Student: The target is an HD domain-containing protein from Actinomycetes: MVGDDAAILEAAAVLHDVGYAPNVVRTGFHPLDGALYLRSIEAPERLVHLVAHHSCAVREAQLRGLADQLAEFVDEESPIRDALWMCDLTTTPDGEPTSFQSRVEEIKQRYGPDDLVTAFIDAAAPDLSAAIDRTTARLREQVQPM

The starting design is a 76-residue minibinder: MKPELKKKLKNLFNKVSQYGGLPKMNLFTEFVLILFDDISEKERDKKLDKLEKKFKDNFGDDVVELYKDIIKEKKS

This is the structural model for those sequences.
């Protein structure tokens, strides 16, 4: 267990959706808007990058025509990034635990079959599932037996 | 993070967002950064005591009480 990694992960888990706040909104794409906000107040750069790329944001950015702007931020592709994606996708909007499958179904029901967010989640589901699988495997290894 | 702590922080975010204005959101962000910073509990408490004064000056009683409740939840 590493204290600095835990600190960054916890902060990111809370702040990843800050781009939804009305006074933060800029493009309407909350991963990008949140990252721009956090950078503007000089939040730690690693936090900024994790927020920018949370939950496979690159796929949604492509659909929104914002890929070049998102590319200004680094996807660290690390265990902490995978853990952030898992935390986001195994929690309901109200903060209750849920499964990835239930979370996907909830998102698709909320937005409907023709919404860009639904198209995003369908496209991103393999990448999101892979991040969760990697995180689950890593947690098993940390408990690893003798 | 504990599910109850996450829920309370989401609730605080939603309440702060309703006030509007970037200065108020900056206070929420500062709170989160202090709450999870890799510092001693003594230094964290000192920073949170200072920040509470700003919360009282900027928000209603319901927000300030939730702020305090979140600190208790984090310590438990």
């Amino acid at each position: 267990m590493v204290g600095d990694d835990a600190a960054i992960l916890e902060a990111a888990a809370v702040l990843h959706d800050v781009g939804y706040a009305p006074n933060v909104v800029r493009t309407g794409f909350h991963p990008l808007d949140g990252a721009l906000y956090l950078r503007s107040i000089e939040a730690p750069e690693r936090l900024v990058h994790l927020v920018a790329h949370h939950s496979c944001a690159v796929r949604e950015a492509q659909l929104r025509g914002l890929a070049d702007q998102l590319a200004e931020f680094v996807d660290e592709e690390s265990p902490i990034r995978d853990a952030l994606w898992m935390c986001d996708l195994t929690t309901t909007p109200d903060g209750e635990p849920t499964s990835f499958q239930s979370r996907v179904e909830e998102i698709k029901q909320r937005y409907g079959p023709d919404d860009l967010v639904t198209a995003f989640i369908d496209a991103a589901a393999p990448d999101l599932s892979a991040a969760i699988d990697r995180t689950t495997a890593r947690l098993r290894e940390q408990v690893q037996p003798m | 993070m504990k599910p109850e702590l996450k829920k309370k922080l989401k609730n605080l975010f939603n309440k702060v967002s309703q006030y509007g204005g970037l200065p108020k959101m900056n206070l929420f962000t500062e709170f989160v950064l202090i709450l999870f910073d890799d510092i001693s509990e003594k230094e964290r408490d000192k920073k949170l005591d200072k920040l509470e004064k700003k919360f009282k000056d900027n928000f209603g009683d319901d927000v300030v009480e939730l702020y305090k409740d979140i600190i208790k939840e984090k310590k438990s």

Where do they meet?

Tutor: Every structure and outcome here is a computer prediction, not a laboratory measurement. The binder's second helix lies across a largely nonpolar target surface formed by A11, V14, L15, V18, Y37 and I41. Its first helix reaches from that surface to the target's loop around G95. Each step alters the best design so far, the parent, and changes always name binder residues.

Student: What does L9F/T29V do?

Tutor: Predicted affinity rises, and this becomes the parent. In the second helix, V29 gives up threonine's hydrogen bond to target Y37 but adds L38 to its contacts with L15, Y37 and I41. A methyl probably suits those greasy surroundings better than a hydroxyl. In the first helix, F9 keeps leucine's contact with target V14. Either change could be responsible.

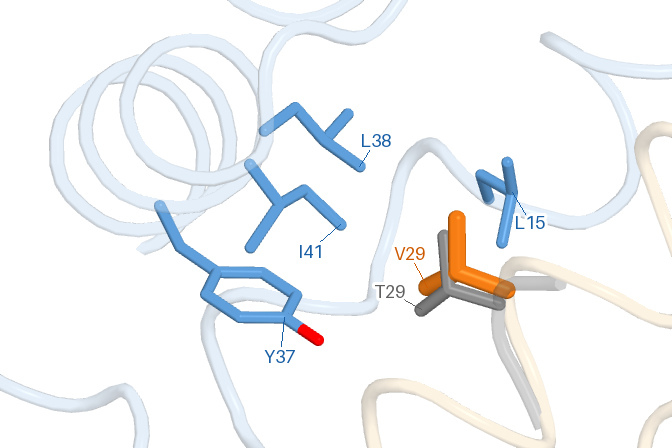
T29V, with the old side chain in gray, the new in orange, and target L15, Y37, L38 and I41 in blue. In every panel, a dashed line is a polar contact in that particular model; only those that persist from model to model count as bonds in the text.

Student: And K10E/V29M?

Tutor: Predicted affinity falls sharply. Binder K10 lies against target P93, D94 and G95, whereas glutamate only grazes P93, perhaps repelled by D94. Methionine keeps valine's partners, but binder F28 loses target V14 and L15, suggesting that the longer side chain displaces the helix.

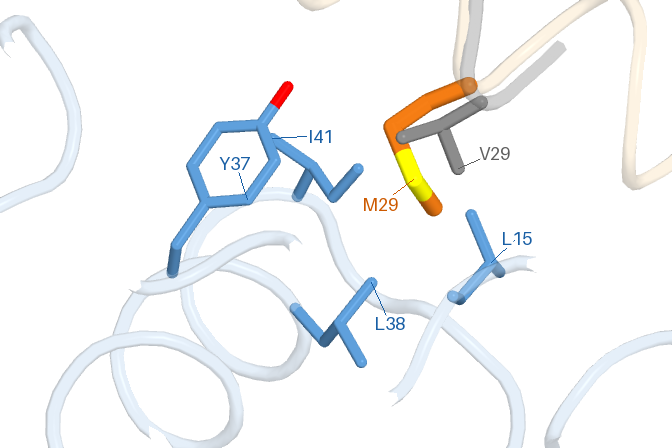
V29M among target L15, Y37, L38 and I41.

Student: How about N26Y/V29I?

Tutor: The predicted effect is strongly negative. Tyrosine reaches target I41 but loses asparagine's side-chain hydrogen bond to Y37, while isoleucine touches the same residues as valine. The missing bond or crowding from the added bulk could explain it.

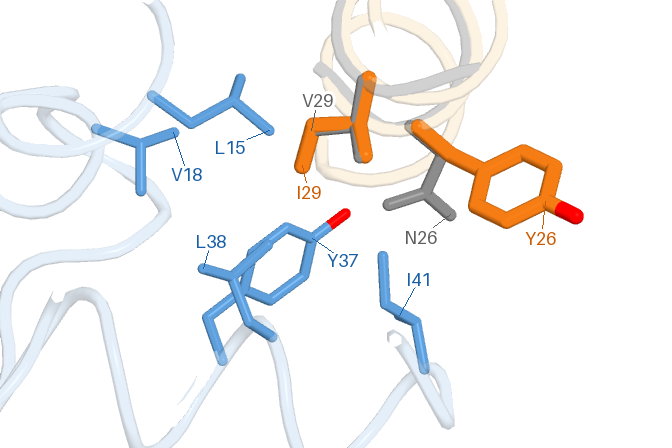
N26Y/V29I beside target L15, V18, Y37, L38 and I41.

Student: What happens with F36M/D38N?

Tutor: Predicted affinity rises, so both carry forward. Late in the second helix, M36 keeps target E10 and trades V14 for A11, while binder K74 gains a salt bridge to E10. In the following loop, N38 only brushes target D4, but removing a negative charge there may ease repulsion.

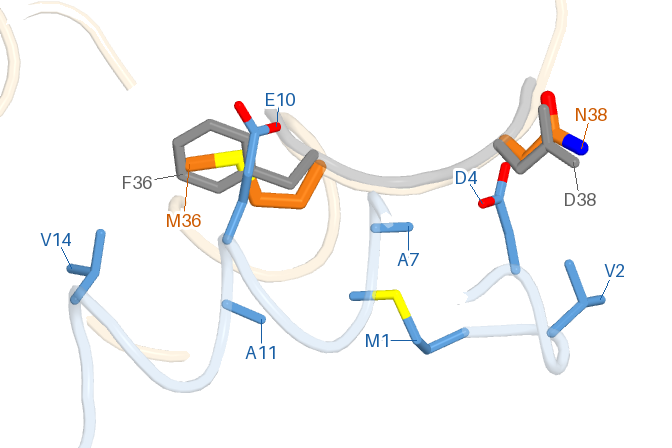
F36M/D38N near target D4, A7, E10, A11 and V14.

Student: What about P3F/K6H/F9I/K10I?

Tutor: Predicted affinity is about level, and the parent stays. F3 rests on target P97, H6 on A13 and V14, and I9 still on V14. However, the replaced lysines' hydrogen bonds to target T91 and P93 disappear, as does binder K74's salt bridge. Gains and losses may cancel.

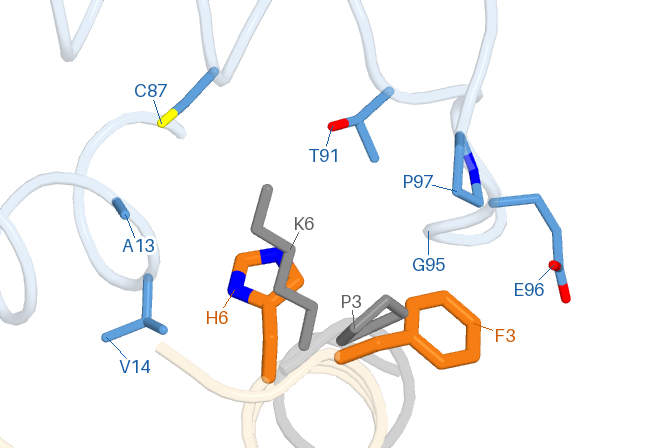
P3F/K6H with target A13, V14, T91 and P97.

Student: And the step P3I/K6M/V32T/E65K?

Tutor: The predicted effect is positive, giving a new parent. I3 settles against target P97, which proline only skims. M6 exchanges a hydrogen bond to target T91 for contact with A13, and binder K10 gains target D94. T32 keeps valine's partners, target A11, V14 and L15, while position 65 in the fourth helix makes no lasting contact. Better nonpolar packing by the first helix is plausible, though no change is isolated.

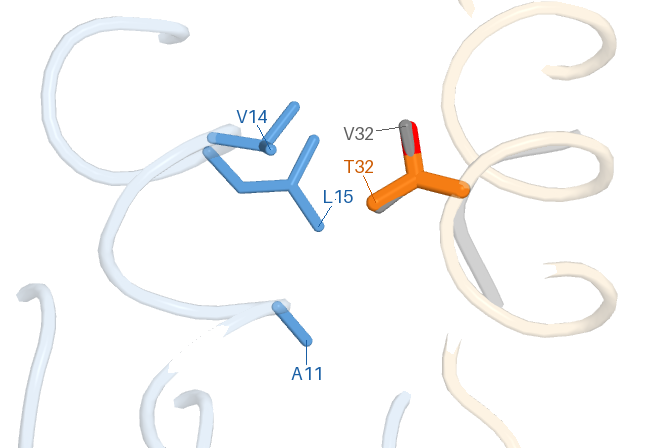
V32T against target A11, V14 and L15.

Student: What does L22I/N26D do?

Tutor: The predicted effect is neutral, so neither is kept. Aspartate preserves asparagine's hydrogen bonds to target Y37. Isoleucine loses leucine's contacts with target N23, V24 and Y37, which suggests those are dispensable, unless aspartate compensates.

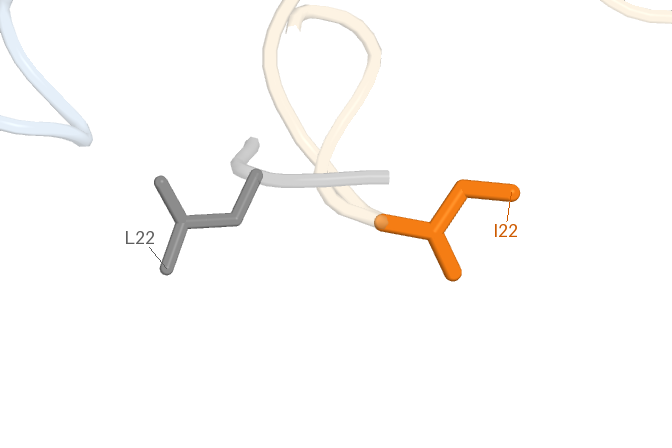
L22I, with the old binder laid onto the new pose and no target residue near enough to draw.

Student: How does V29Y/T32W fare?

Tutor: Predicted affinity falls steeply, and the binder can no longer be placed reliably. In the parent, both small side chains face target L15, so large aromatic rings probably have no room.

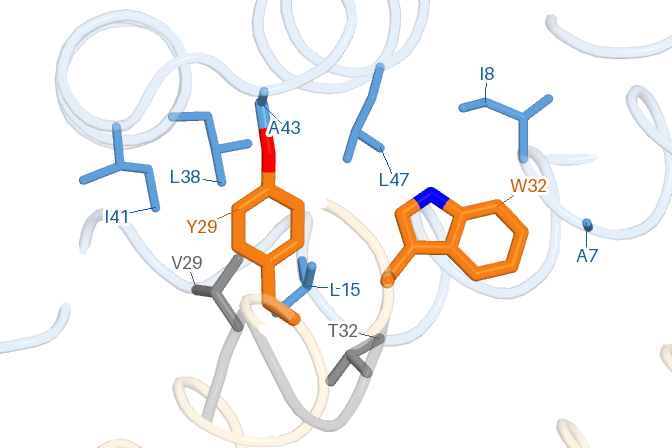
V29Y/T32W with target L15, L38, I41 and L47.

Student: And I3V/M6R?

Tutor: Predicted affinity hardly moves, and the parent stands. Valine still meets target P97. Arginine leaves target A13 for T91 and G95, hydrogen bonding to the G95 backbone, while binder K74 loses its salt bridge. Position 6 seems able to use either a nonpolar or a polar partner.

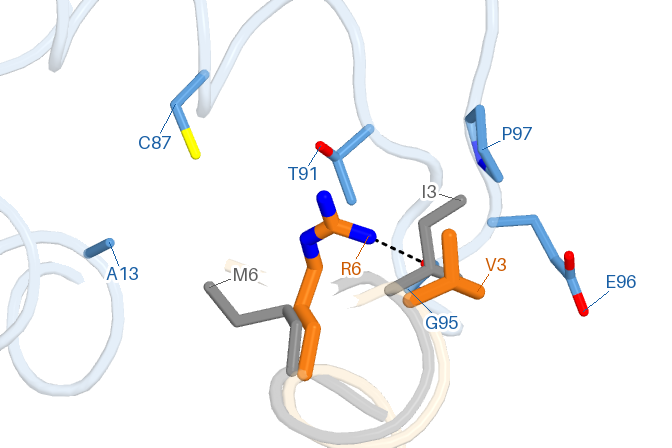
I3V/M6R near target A13, T91, G95 and P97.

Student: What about I3V/F13R?

Tutor: Here the predicted effect is negative. Valine again holds target P97, so suspicion falls on position 13 in the first helix. Phenylalanine covers target V18 and A21, whereas arginine merely grazes D17. A nearby opposite charge apparently cannot replace that hydrophobic contact.

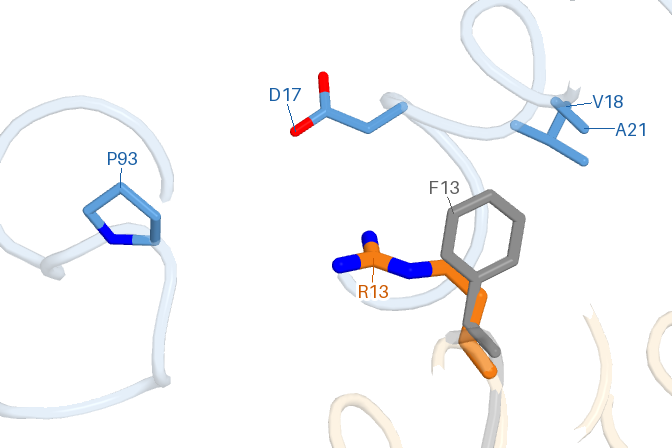
F13R beside target D17, V18, A21 and P93.

Student: What comes of N26W/T32W?

Tutor: A large fall in predicted affinity, with no dependable binding arrangement. Tryptophan at 26 removes the amide that bonds to target Y37, and at 32 it probably collides with target A11, V14 and L15.

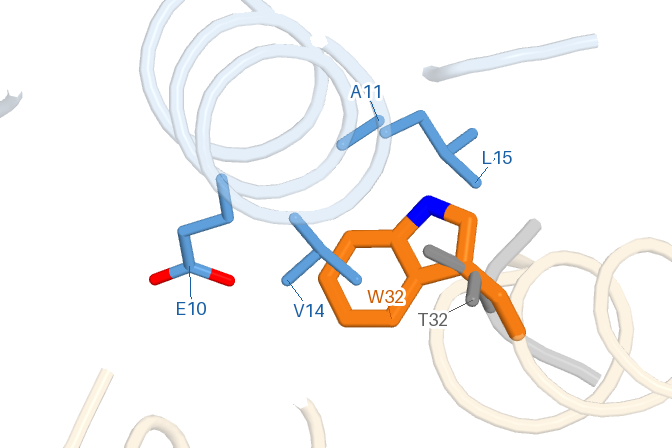
T32W with target E10, A11, V14 and L15.

Student: And M25Y/M36K?

Tutor: The predicted effect is strongly negative, and the complex is too uncertain to read new contacts. In the parent, M25 lies on target V18 and Y37, and M36 on E10 and A11. A rigid ring or a charged tip may fit poorly where flexible, nonpolar methionine sits.

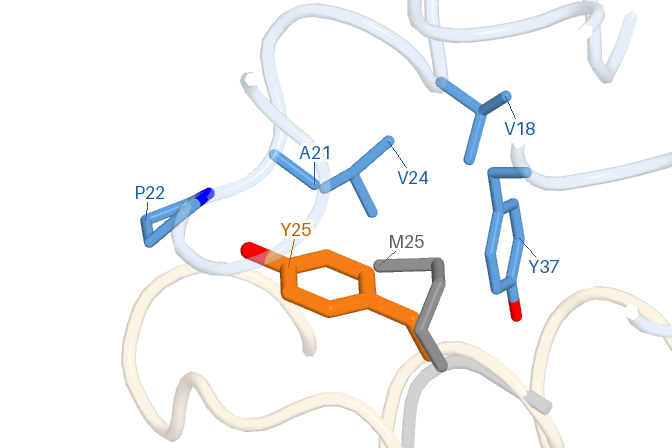
M25Y near target V18, A21, V24 and Y37.

Student: How about M1Q/K10A?

Tutor: Predicted affinity falls a long way. The binder's first residue lets go of target E10 and V14, alanine loses lysine's contacts with target D94 and G95, and binder M6 leaves target A13. The binder's N-terminal region seems to lose support on both sides.

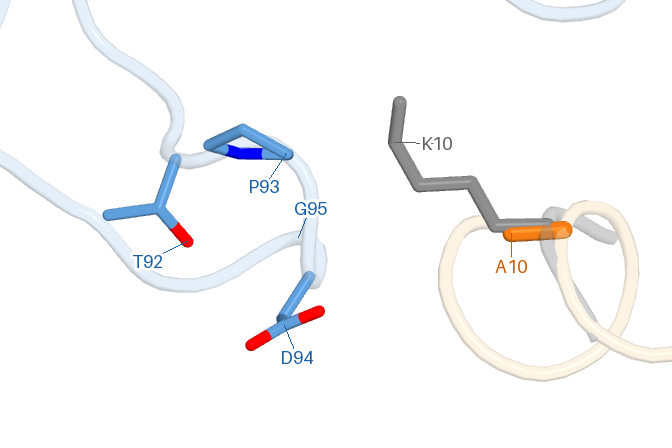
K10A beside target T92, P93, D94 and G95.

Student: What does M1K/N38H do?

Tutor: Predicted affinity falls sharply. Lysine loses methionine's contacts with target E10 and V14, and a new salt bridge from binder K2 to E10 does not rescue the design. Histidine, like asparagine, only skims target D4, so losing methionine is the likelier cause.

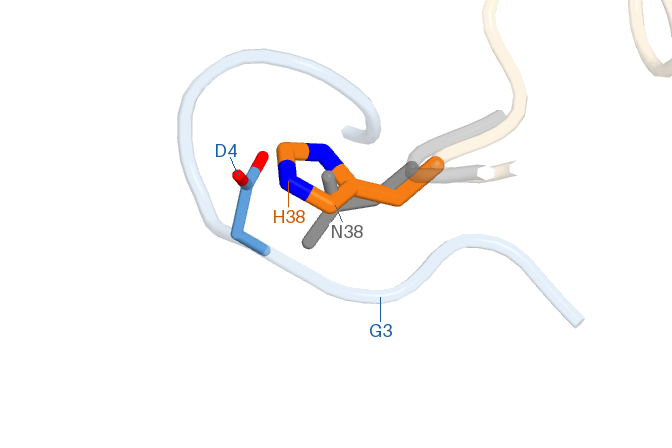
N38H near target G3 and D4.

Student: And I3V/L22M/V29M/M36H?

Tutor: This step has a large negative predicted effect and yields no trustworthy placement. Contacts cannot apportion the blame, although the result fits the other setbacks with larger side chains at position 29.

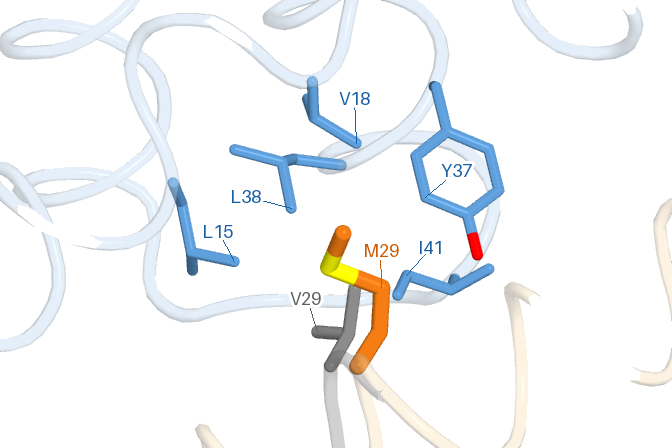
V29M with target L15, V18, Y37, L38 and I41.

Student: What about M1R/L22M?

Tutor: Predicted affinity falls steeply. M22 retains leucine's contacts with target N23, V24 and Y37, but R1 loses target E10 and V14, and binder K10 slips off target D94. That again points toward position 1.

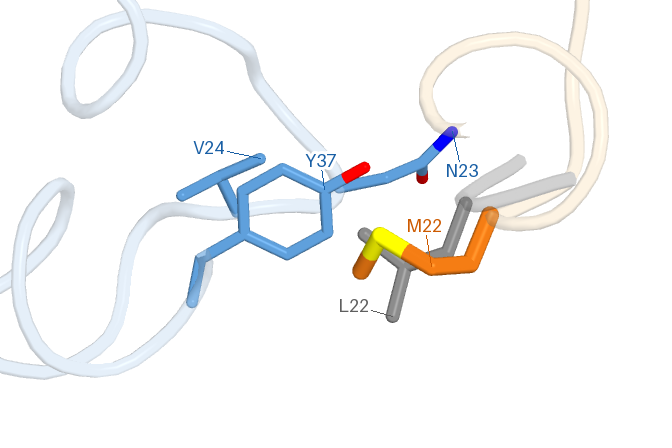
L22M against target N23, V24 and Y37.

Student: How does F9W/L22N fare?

Tutor: Its predicted effect is negative. Tryptophan still meets target V14, while asparagine makes only glancing contact with target N23, V24 and Y37. Since L22I/N26D loses those contacts without evident cost, asparagine's polarity or tryptophan's bulk may matter more than the lost packing.

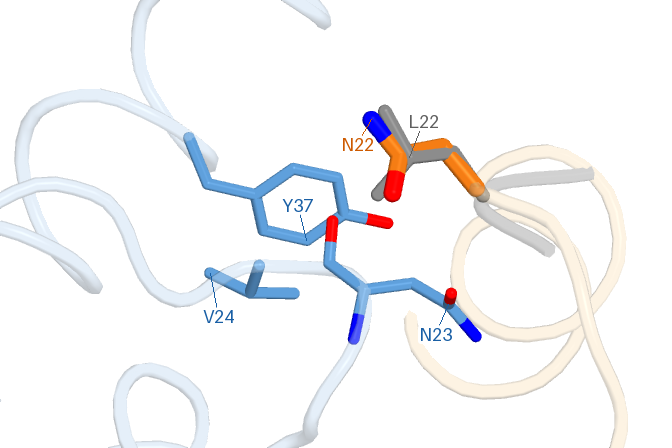
L22N beside target N23, V24 and Y37.

Student: And M1R/I3F/F9A/F28Y?

Tutor: There is a large fall in predicted affinity. R1 disengages, F3 leaves target P97, and Y28 keeps target L15 but loses V14. A9 still touches V14, with much less surface to offer. Uncovering that target valine is a plausible shared cause.

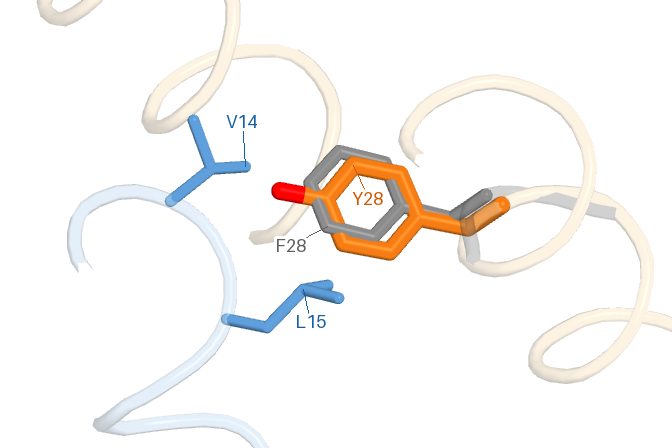
F28Y with target V14 and L15.

Student: What happens with F9Y/F28V?

Tutor: Predicted affinity falls. Tyrosine maintains the contact with target V14, but valine at 28 loses both V14 and L15, probably because it lacks phenylalanine's reach. The added hydroxyl at 9 could also contribute.

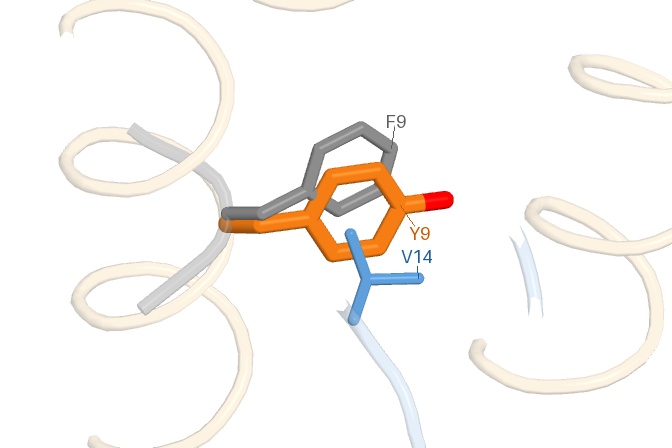
F9Y against target V14.

Student: Which design comes out best?

Tutor: The parent carrying P3I/K6M/L9F/T29V/V32T/F36M/D38N/E65K, with a confidently modelled interface and predicted affinity far above the start: MKIELMKKFKNLFNKVSQYGGLPKMNLFVEFTLILMDNISEKERDKKLDKLEKKFKDNFGDDVVKLYKDIIKEKKS

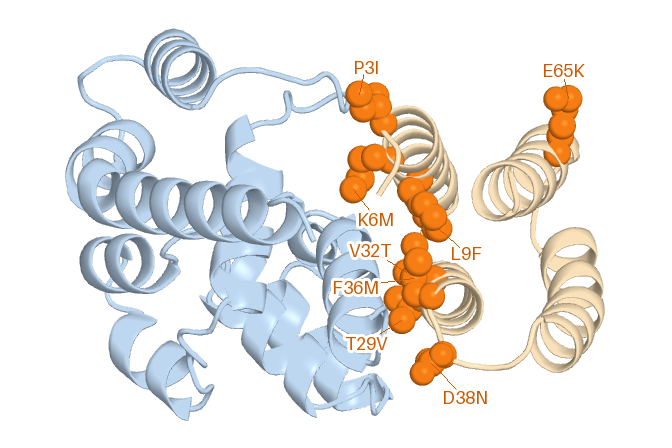
The whole final complex, with the target in pale blue, the binder in pale orange, and side chains that differ from the start as orange spheres.

Student: So what does this target want from a binder?

Tutor: The predictions favor a close nonpolar fit over target V14, L15 and V18, supplied by binder M1, F9, F13, M25 and F28, with M36 beside target A11. They favor small side chains at the centre of the second helix: valine at 29, and threonine or valine at 32. Around that core, they favor a hydrogen-bonding residue at 26 for target Y37 and a modest hydrophobic one at 3 for target P97. Binder K7, K10 and K74 meet acidic target E96, D94 and E10 respectively, while position 6 appears adaptable.

They disfavor bulk at 29 or 32, polar or charged replacements for binder M1 and F13, and shrinking F28. Because the changes come in groups, these preferences remain inferences, firmest where different combinations point the same way.